The target is a DNA-binding MarR family transcriptional regulator from Variovorax.

Target sequence: MRLTDMSFLEGTIGYSIRRAQMAVFQDIYKAFGDKALTLVQFSAMAVTADNPEITQAELAELLAVERPRIVPILNKLEELGIAQRLVCDTDKRNRRIVLTPKGHKLLAELKRRFALHEHRLAQLLGAEHKKLLKMLHKVSELGVGMAGDEVD

Starting antibody Fv, heavy chain (HC) and light chain (LC), with residues numbered sequentially along each chain shown: VH: EVKLVESGGGLVKPGGSLKLSCAASGFTFSDYYMSWVRQTPEKRLEWVVSINTNGYKEYLDSVKGRFTVSRDNARNILYLQMTSLRSEDTAMYFCARGTRLSIFSNRVMDVWGAGTSVTVSS VL: DVLMTQTPLSLPVSLGDQASISCRSSQTSLEIYLFLNVDWFLQKPGQSPKLLIYKDDDRASGVPDRFSGSGSGTDFTLKISRVEAEDLGVYYCFQSLEYPPTFGGGTKLEIK

Modelled complex:
Amino acid sequence: MRLTDMSFLEGTIGYSIRRAQMAVFQDIYKAFGDKALTLVQFSAMAVTADNPEITQAELAELLAVERPRIVPILNKLEELGIAQRLVCDTDKRNRRIVLTPKGHKLLAELKRRFALHEHRLAQLLGAEHKKLLKMLHKVSELGVGMAGDEVD
Amino acid sequence: EVKLVESGGGLVKPGGSLKLSCAASGFTFSDYYMSWVRQTPEKRLEWVVSINTNGYKEYLDSVKGRFTVSRDNARNILYLQMTSLRSEDTAMYFCARGTRLSIFSNRVMDVWGAGTSVTVSS
Amino acid sequence: DVLMTQTPLSLPVSLGDQASISCRSSQTSLEIYLFLNVDWFLQKPGQSPKLLIYKDDDRASGVPDRFSGSGSGTDFTLKISRVEAEDLGVYYCFQSLEYPPTFGGGTKLEIK
């Protein structure tokens, strides 16, 4: 960071989260390397794998994205053969989502690369690693987050 | 006053069948991941099966193909249909409520019923 | 399958003692080391299990602060700072990171 050493912003949690996010995202994309997926696409894969047959509305809510924004994410994953939308008998406009076998294989590879990134964070933070995670979860309970920035 | 009440246990011969029920009250049943957990006579706890809010089911390998979990969200009842019962299925069977669908919650079993006893004996 | 090994199997105490119960994962992969959390349950005599601690160290509603959890990686601990008669029973740890979810073998807390 090359702004000022004593700026007001450096003392605020919100600004510090934004700077940390920028550094963390750069390291994650470096770990993913040659994979042509965004972090929101990866997150959609991970959440879907943990919640088989999740609906589009549920996925959008968990990823904190507006309903129209989830559609192009799923379209791309389906085009790549990673995910598949199923017809729901009780809600024809709110399809259930599963990963394909190809999607599960790719997710496993991306999770391995993500774990290397998380390991670097654990080494950087030492004993405070789990404590920071718990505090970030608590902050996320404010109901106003930076989730909109993860959808492009 | 969240409650889970199991019923349908009993004595059955090997190869027999039994259907367990779990009546839920005090919460929005359809919002919750639900599980069956059993406790052997040796007091070991063993997860058996879970069903998520959308009806997706996960089974312990040793019961797969013999046990079927289902839920009736209109009546707030969780079921466990057991067939081809073996002596090693002898246990107290507990119904347990998991968490609501959430990116930040663990799949924690925070409410348990009192259990219903299943004995598989010649 | 991930085996959760609890020690000791039996823990005799006097009322008022501090008690400590250990839970250890059989596996040491990077994913386990980074992401494993445990829950703790108490089963009092004649009762069903009840949640005490989740996510390693978060107390469930109504659980007294003499109960504390800690740990990371593959090693987890439940501590009771001052044992009371209502704390007697069998304690189980539990993991749900890897399928199938698995319980520890239990630790019986009992009076000397």
């Amino acid at each position: 960071m090359r702004l000022t050493d004593m700026s007001f912003l450096e003392g605020t949690i919100g600004y510090s989260i934004r700077r940390a996010q920028m550094a963390v995202f750069q390291d994650i994309y470096k770990a993913f390397g040659d994979k042509a997926l965004t972090l929101v696409q990866f997150s959609a894969m991970a959440v879907t794998a943990d919640n088989p047959e999740i609906t589009q509305a549920e996925l959008a809510e968990l990823l904190a994205v507006e309903r129209p924004r989830i559609v192009p994410i799923l379209n791309k994953l389906e085009e790549l053969g990673i995910a598949q939308r199923l017809v729901c008998d009780t809600d024809k406009r709110n399809r259930r989502i599963v990963l394909t076998p190809k999607g599960h294989k790719l997710l496993a590879e991306l999770k391995r690369r993500f774990a290397l990134h998380e390991h670097r964070l654990a080494q950087l933070l030492g004993a405070e690693h789990k404590k920071l995670l718990k505090m970030l979860h608590k902050v996320s309970e404010l109901g106003v987050g930076m989730a909109g920035d993860e959808v492009d | 006053e969240v409650k889970l009440v199991e019923s349908g246990g009993g004595l059955v011969k090997p190869g027999g069948s039994l259907k367990l029920s779990c009546a839920a009250s005090g919460f929005t049943f359809s919002d919750y991941y639900m599980s069956w957990v059993r406790q052997t006579p040796e007091k070991r706890l063993e997860w058996v099966v879970s069903i998520n809010t959308n009806g997706y089911k996960e089974y312990l390998d040793s019961v797969k193909g013999r046990f079927t979990v289902s839920r009736d969200n209109a009546r707030n009842i969780l079921y466990l249909q057991m067939t081809s019962l073996r002596s090693e299925d002898t246990a107290m069977y507990f119904c347990a409520r998991g968490t609501r669908l959430s990116i930040f919650s663990n799949r924690v079993m925070d409410v348990w019923g009192a259990g219903t006893s299943v004995t598989v004996s010649s | 399958d991930v085996l959760m090994t609890q020690t000791p199997l039996s823990l005799p105490v006097s009322l008022g003692d501090q008690a400590s119960i250990s839970c250890r994962s059989s596996q040491t992969s990077l994913e386990i080391y980074l992401f494993l959390n445990v829950d703790w349950f108490l089963q009092k005599p004649g009762q069903s299990p009840k949640l005490l601690i989740y996510k390693d160290d978060d107390r469930a509603s109504g659980v007294p602060d003499r109960f504390s959890g800690s740990g990371s990686g593959t090693d987890f601990t439940l501590k009771i700072s001052r044992v009371e008669a209502e704390d007697l029973g069998v304690y189980y740890c539990f993991q749900s990171l890897e399928y199938p979810p698995t319980f520890g073998g239990g630790t019986k807390l009992e009076i000397k």

The structures and the effects reported here are computed, not measured: each effect comes from comparing the interface scores that a structure prediction model gives to the variant and to the design it is made from.

Under the HC Arg107Lys variant, interaction with the target is predicted to be essentially unaffected, and the starting design remains the reference. Residue 107 lies in CDR-H3. In the reference, the Arg107 side chain hydrogen-bonds to the backbone of target Asp50 and also to target Asn51. Lys107 keeps the first of these bonds and loses the second. Both side chains are long and positively charged, which probably explains why the shorter list of contacts costs so little: the charge stays beside an acidic residue of the target.

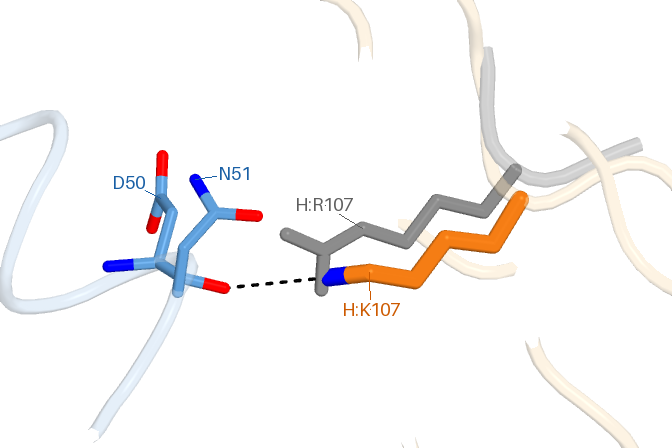
Close-up of HC Arg107Lys, with the old side chain in gray, the new one in orange and target residues Asp50 and Asn51 in blue. Here and below, any dashes link polar atoms that lie close in one sampled model; the text goes by what most predictions agree on, which may be fewer bonds.

The next variant combines HC Asn106Pro + LC Asn37Ser + LC Ala60Phe + LC Pro101His, and its predicted classification is strongly affinity-reducing. The reference is retained. None of the four original residues does much at the modelled interface. HC Asn106 in CDR-H3, LC Ala60 in CDR-L2 and LC Pro101 in CDR-L3 have no steady contact with the target, while LC Asn37 in CDR-L1 only grazes target Lys130. The model does not settle on a reliable placement for the variant, so there are no new contacts to compare. Proline restricts the backbone, and phenylalanine is far bulkier than alanine; either could disturb a loop, but the four changes are not separated and none can be singled out.

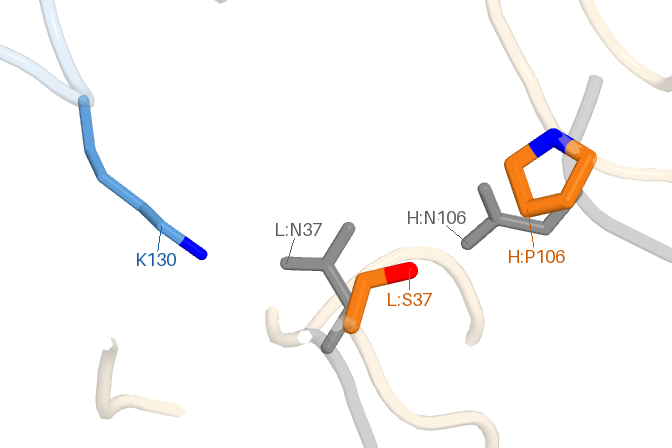
Close-up of LC Asn37Ser and HC Asn106Pro, with target residue Lys130.

With LC Leu36Asp in place, the binder plausibly binds the target much worse, according to the prediction, and the substitution is not carried forward. Leu36 sits in CDR-L1, where its backbone, not its side chain, hydrogen-bonds to target Lys130. The variant has no dependable predicted pose, so the fate of that bond is unknown. An acidic side chain near a lysine might look attractive on charge alone, yet the prediction gives it no benefit. The listed contacts do not explain the size of the loss. They show only that this position meets the target through its backbone, which a change of side chain can still disturb indirectly.

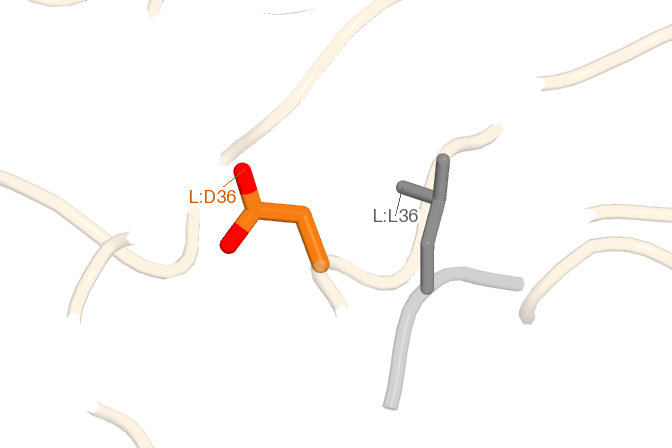
Close-up of LC Leu36Asp, with no target residue close enough to be drawn.

For HC Leu101Ser + HC Phe104Thr + HC Arg107Tyr + LC Phe35Lys, predicted binding deteriorates sharply relative to the reference, which stays in place. Three of these residues belong to CDR-H3. In the reference, HC Leu101 packs against target Asn51, Glu58 and Leu62; HC Phe104 packs against target His137 and Ser140; and HC Arg107 makes its hydrogen bonds to target Asp50 and Asn51. The fourth, LC Phe35 in CDR-L1, packs against target Glu118. The variant's own contacts cannot be read with confidence. Serine and threonine offer much less apolar surface than leucine and phenylalanine, and tyrosine removes the positive charge at 107, so lost packing and lost charge may both contribute. The combination does not show how much each substitution matters.

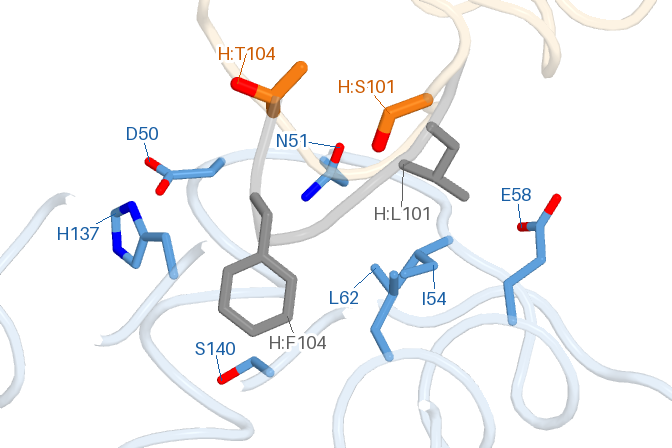
Close-up of HC Leu101Ser and HC Phe104Thr, with the variant laid onto the reference pose and target residues Asp50, Asn51, Ile54, Glu58, Leu62, His137 and Ser140 drawn.

As a variant of the reference, HC Asn54Arg is predicted to be a weaker binder of the target, by a plain margin, and Asn54 is kept. This CDR-H2 residue makes two kinds of contact in the reference: its side chain hydrogen-bonds to target Glu58, and its backbone hydrogen-bonds to target Arg96. No trustworthy arrangement is predicted for Arg54. Arginine could in principle pair with Glu58, but it is much larger than asparagine and brings a positive charge close to Arg96. Poor fit, charge repulsion or both may outweigh any attraction to the glutamate.

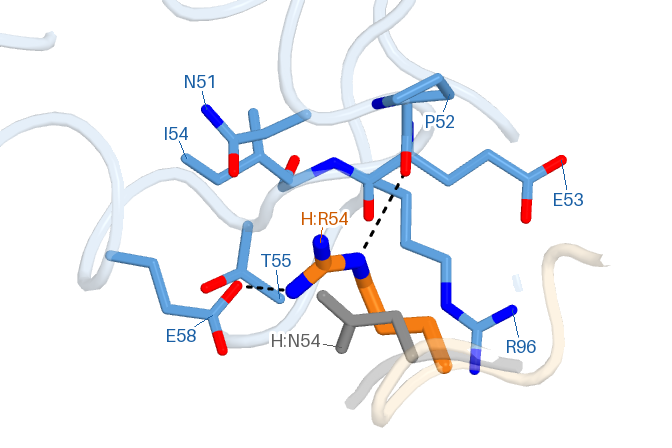
Close-up of HC Asn54Arg, with target residues Asn51, Pro52, Glu53, Ile54, Thr55, Glu58 and Arg96.

The binder is next altered by LC Leu34Asp. Its modelled grip on the target is greatly loosened, and the reference does not change. Leu34 lies in CDR-L1 and packs against target Ala115, Glu118 and His119. What Asp34 does instead is left unresolved by the model. The likely problem is polarity: a small negative charge replaces an apolar side chain that rests partly on alanine, and it does so close to the negative charge of Glu118.

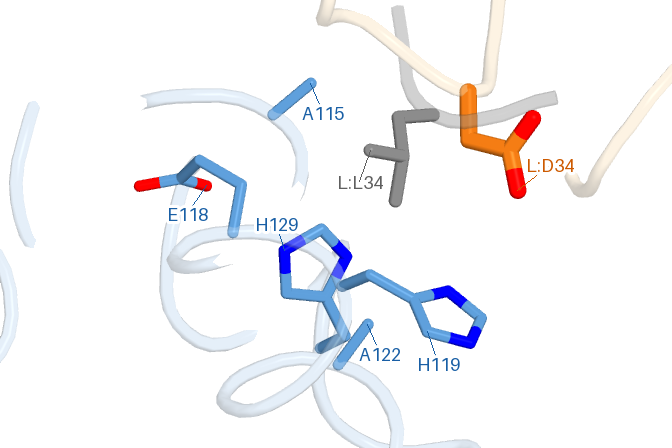
Close-up of LC Leu34Asp, with target residues Ala115, Glu118, His119, Ala122 and His129.

Under the HC Thr53Lys variant, interaction with the target is predicted to be about the same, so Thr53 stays. In the reference, this CDR-H2 threonine makes only marginal contact with target Glu58. Lys53 forms a salt bridge with that glutamate, as its opposite charge would suggest. Elsewhere, HC Asn54 gains packing against target Arg96, and the backbone of LC Gly71 gains a hydrogen bond to target Lys130. Other contacts disappear, however: HC Leu101 no longer packs against target Glu58 or Leu62, and HC Arg107 loses its bond to the backbone of target Asp50. The new salt bridge is probably offset by these losses in CDR-H3.

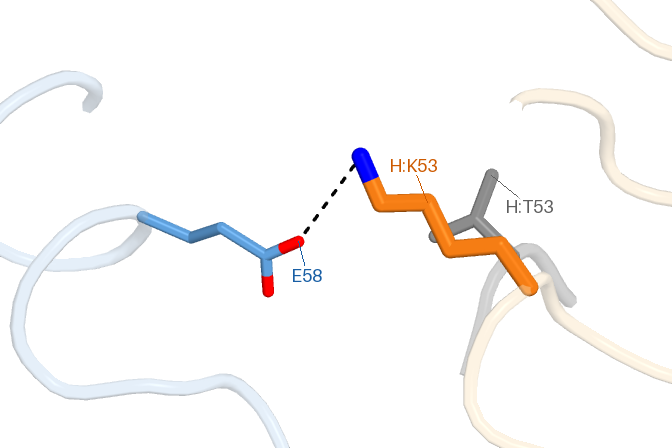
Close-up of HC Thr53Lys, with target residue Glu58.

The substitution HC Leu101Tyr is classified by prediction as strongly affinity-reducing, and the reference keeps its leucine. Leu101, in CDR-H3, packs against target Asn51, Glu58 and Leu62. The model offers no firm position for Tyr101. Tyrosine is larger than leucine and carries a polar hydroxyl, so it may not fit the space that leucine fills beside Leu62. Since this is a single substitution, the predicted loss can be assigned to position 101.

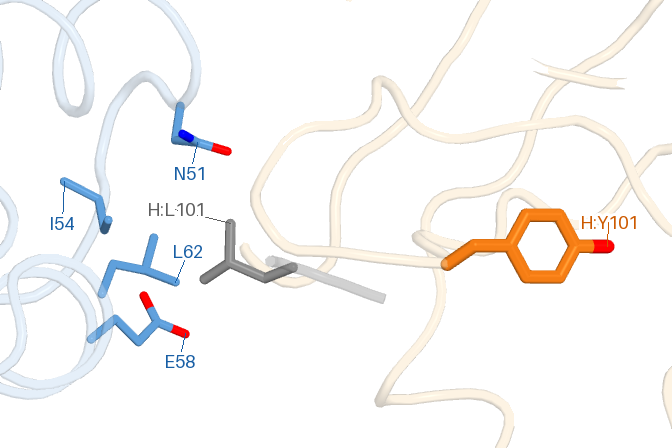
Close-up of HC Leu101Tyr, with the variant laid onto the reference pose and target residues Asn51, Ile54, Glu58 and Leu62 drawn.

With LC Phe35Tyr in place, the binder plausibly binds the target better, as predicted, and the variant becomes the new reference. Residue 35 is in CDR-L1, and both the old and the new side chain pack against target Glu118. The listed contact is therefore the same before and after. Tyrosine keeps the aromatic ring of phenylalanine and adds a hydroxyl, which may suit the neighbourhood of a charged glutamate better than a purely apolar ring. No new hydrogen bond is predicted, so this remains a tentative reading.

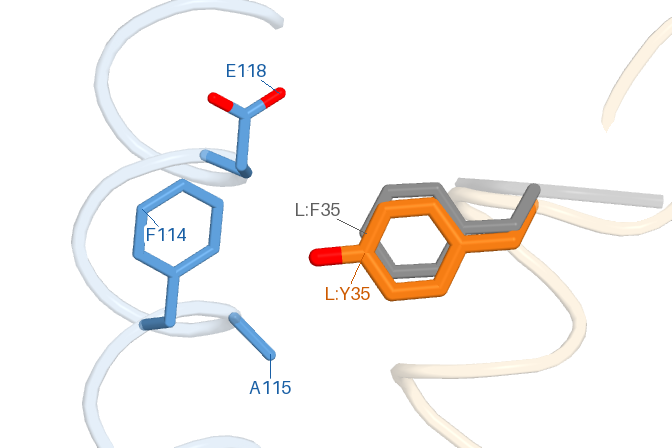
Close-up of LC Phe35Tyr, with target residues Phe114, Ala115 and Glu118.

For LC Leu34Phe, made on the reference that now carries LC Tyr35, predicted binding deteriorates severely, and Leu34 is retained. The leucine still packs against target Ala115, Glu118 and His119, and the model finds no convincing placement for the phenylalanine. Unlike aspartate at this position, phenylalanine is apolar, so polarity cannot be the objection here. Its greater size probably is. Taken together, the two single substitutions suggest that this spot needs a side chain that is both apolar and no bulkier than leucine.

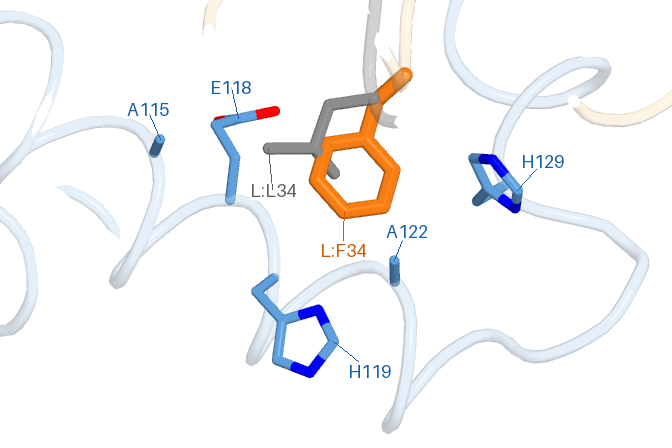
Close-up of LC Leu34Phe, with target residues Ala115, Glu118, His119, Ala122 and His129.

As a variant of the reference, HC Ile103Asp is expected to be a weaker binder of the target, and the isoleucine stays. Ile103, in CDR-H3, packs against target Leu62. Asp103 makes no steady contact with the target at all. An apolar side chain suits a leucine partner, whereas a charged one gains nothing from it and is likely to prefer water.

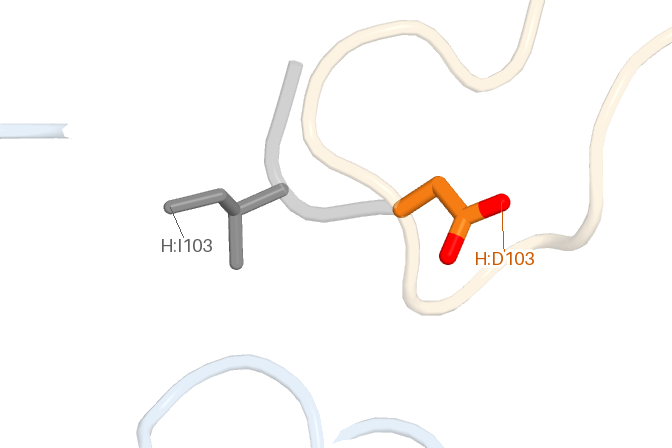
Close-up of HC Ile103Asp, with the old binder laid onto the new pose and no target residue close enough to be drawn.

The binder is then altered by HC Phe104Tyr + HC Arg107Lys + HC Asp110Gly + LC Lys55Arg. Its predicted grip on the target is tightened, and all four substitutions are carried into a new reference. In CDR-H3, residue 104 moves from packing against target His137 to packing against target Asp149. Residue 107 exchanges a bond to the backbone of target Asp50 for one to target Asn51. Residue 110, which previously had no steady contact, now lies at the margin of target Val151 and Asp152. In CDR-L2, LC Lys55 has only a slight contact with target Lys134, a residue of like charge, while Arg55 forms a salt bridge with target Asp149. Unchanged residues gain contacts too: HC Ser105 hydrogen-bonds to target Asp50, and HC Val108 and LC Tyr54 pack against target Val151. The gain may reflect this wider contact with the end of the target chain, but it belongs to the set. HC Arg107Lys alone is predicted to be neutral in the starting design, and the other three are not tested singly.

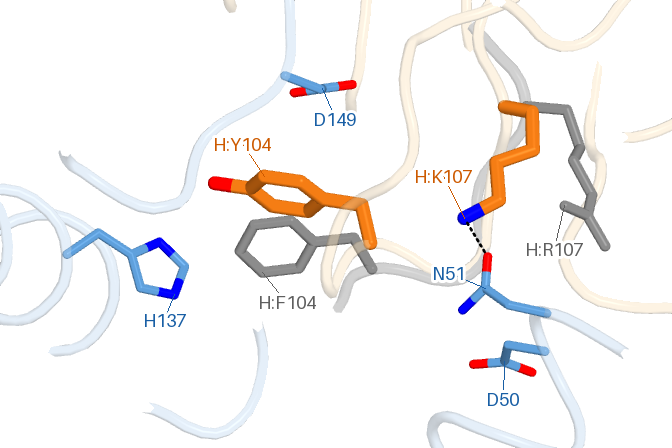
Close-up of HC Phe104Tyr and HC Arg107Lys, with target residues Asp50, Asn51, His137 and Asp149.

Under the HC Asn54Tyr + HC Gly110Asp + LC Tyr35Phe + LC Ala60Phe variant, interaction with the target is predicted to be strongly disfavoured, and the reference stands. Two of these substitutions, at HC 110 and LC 35, restore residues of the starting design. HC Asn54 now has more to lose than before: its side chain hydrogen-bonds to target Glu58 and to the backbone of target Glu53, it packs against Glu53, and its backbone bonds to target Arg96. LC Tyr35 packs against target Glu118, while HC Gly110 and LC Ala60 have only light contact with the target. The variant's pose is too uncertain to interpret. A bulky tyrosine in place of the compact, polar Asn54 is a plausible contributor, but the four effects cannot be separated.

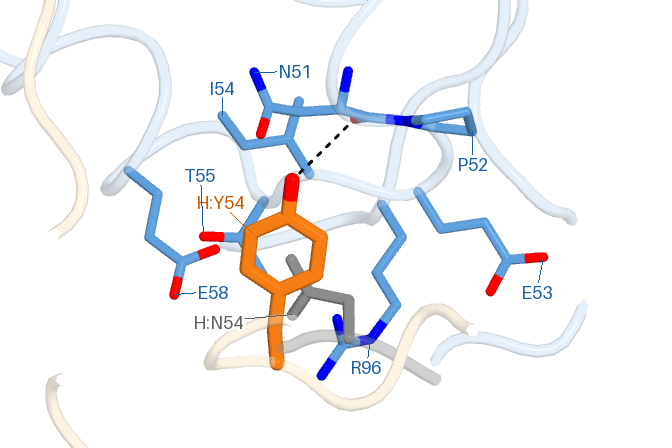
Close-up of HC Asn54Tyr, with target residues Asn51, Pro52, Glu53, Ile54, Thr55, Glu58 and Arg96.

The variant HC Asn54Ile + HC Leu101Phe + HC Ser102Asp + LC Asp57Glu is classified, again by prediction, as strongly affinity-reducing, and none of it is adopted. Isoleucine cannot replace the side-chain hydrogen bonds of HC Asn54. HC Leu101 packs against target Asn51, Ile54, Glu58 and Leu62, a setting that phenylalanine may be too large for. HC Ser102 packs against target Asp149, where an aspartate would set two negative charges side by side. LC Asp57 forms a salt bridge with target Lys134, and glutamate preserves that charge on a longer side chain. With no reliable pose for the variant, the share of each substitution stays open.

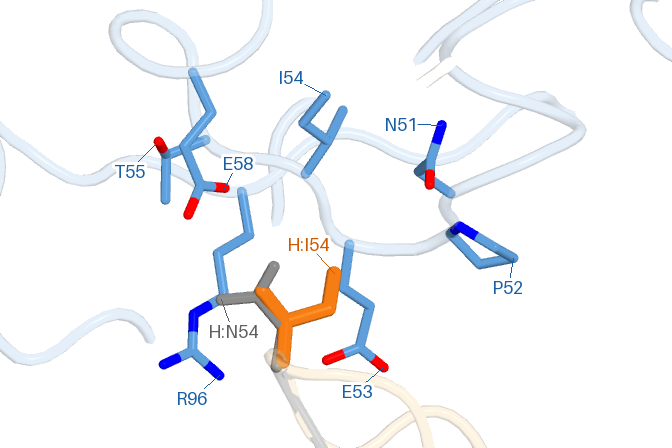
Close-up of HC Asn54Ile, with the variant laid onto the reference pose and target residues Asn51, Pro52, Glu53, Ile54, Thr55, Glu58 and Arg96 drawn.

The best design overall is therefore the starting Fv with LC Phe35Tyr + HC Phe104Tyr + HC Arg107Lys + HC Asp110Gly + LC Lys55Arg. It is predicted to bind far better than the start, with moderate confidence in its interface: VH: EVKLVESGGGLVKPGGSLKLSCAASGFTFSDYYMSWVRQTPEKRLEWVVSINTNGYKEYLDSVKGRFTVSRDNARNILYLQMTSLRSEDTAMYFCARGTRLSIYSNKVMGVWGAGTSVTVSS VL: DVLMTQTPLSLPVSLGDQASISCRSSQTSLEIYLYLNVDWFLQKPGQSPKLLIYRDDDRASGVPDRFSGSGSGTDFTLKISRVEAEDLGVYYCFQSLEYPPTFGGGTKLEIK

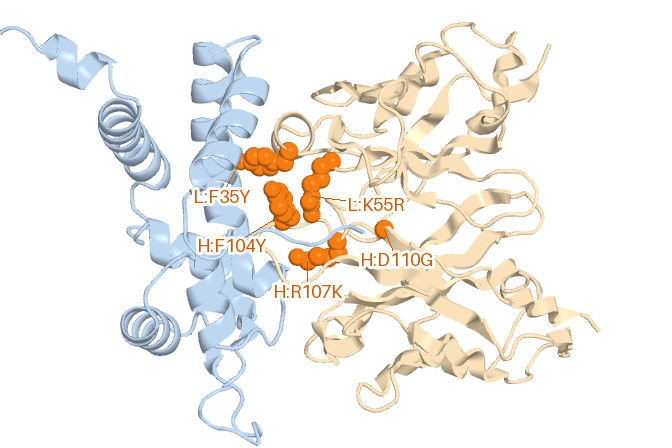
The whole final complex, with the target in pale blue, the binder in pale orange and the side chains that differ from the start shown as orange spheres.

For this target, the predictions favor a binder that keeps a compact apolar core and surrounds it with matched polar and charged contacts. At HC 101 they favor leucine against target Leu62 and its neighbours: tyrosine alone is costly, and serine and phenylalanine appear only in losing combinations. HC 103 also calls for an apolar side chain, since aspartate loses the contact with Leu62. LC 34 favors leucine, with both a charged and a larger aromatic replacement predicted to do badly. LC 36 does not tolerate aspartate, although its listed contact runs through the backbone.

At HC 54, the predictions favor asparagine, small and polar, between target Glu53, Glu58 and Arg96. Arginine is worse on its own, and tyrosine and isoleucine fail in company. At LC 35, tyrosine is favored over phenylalanine beside target Glu118. HC 107 accepts either arginine or lysine near target Asp50 and Asn51, so a positive charge seems to be enough there.

Charge pairing also appears useful at the edges, with less certainty. LC Asp56, Asp57 and Asp58 face target Lys130 and Lys134, and LC Arg55 faces target Asp149, but no single substitution isolates the value of any of these. The same doubt covers tyrosine at HC 104 and glycine at HC 110. What the predictions advise against most clearly is placing charge or extra bulk in the leucine positions, and counting on one new salt bridge, as at HC 53, when it comes at the expense of packing elsewhere.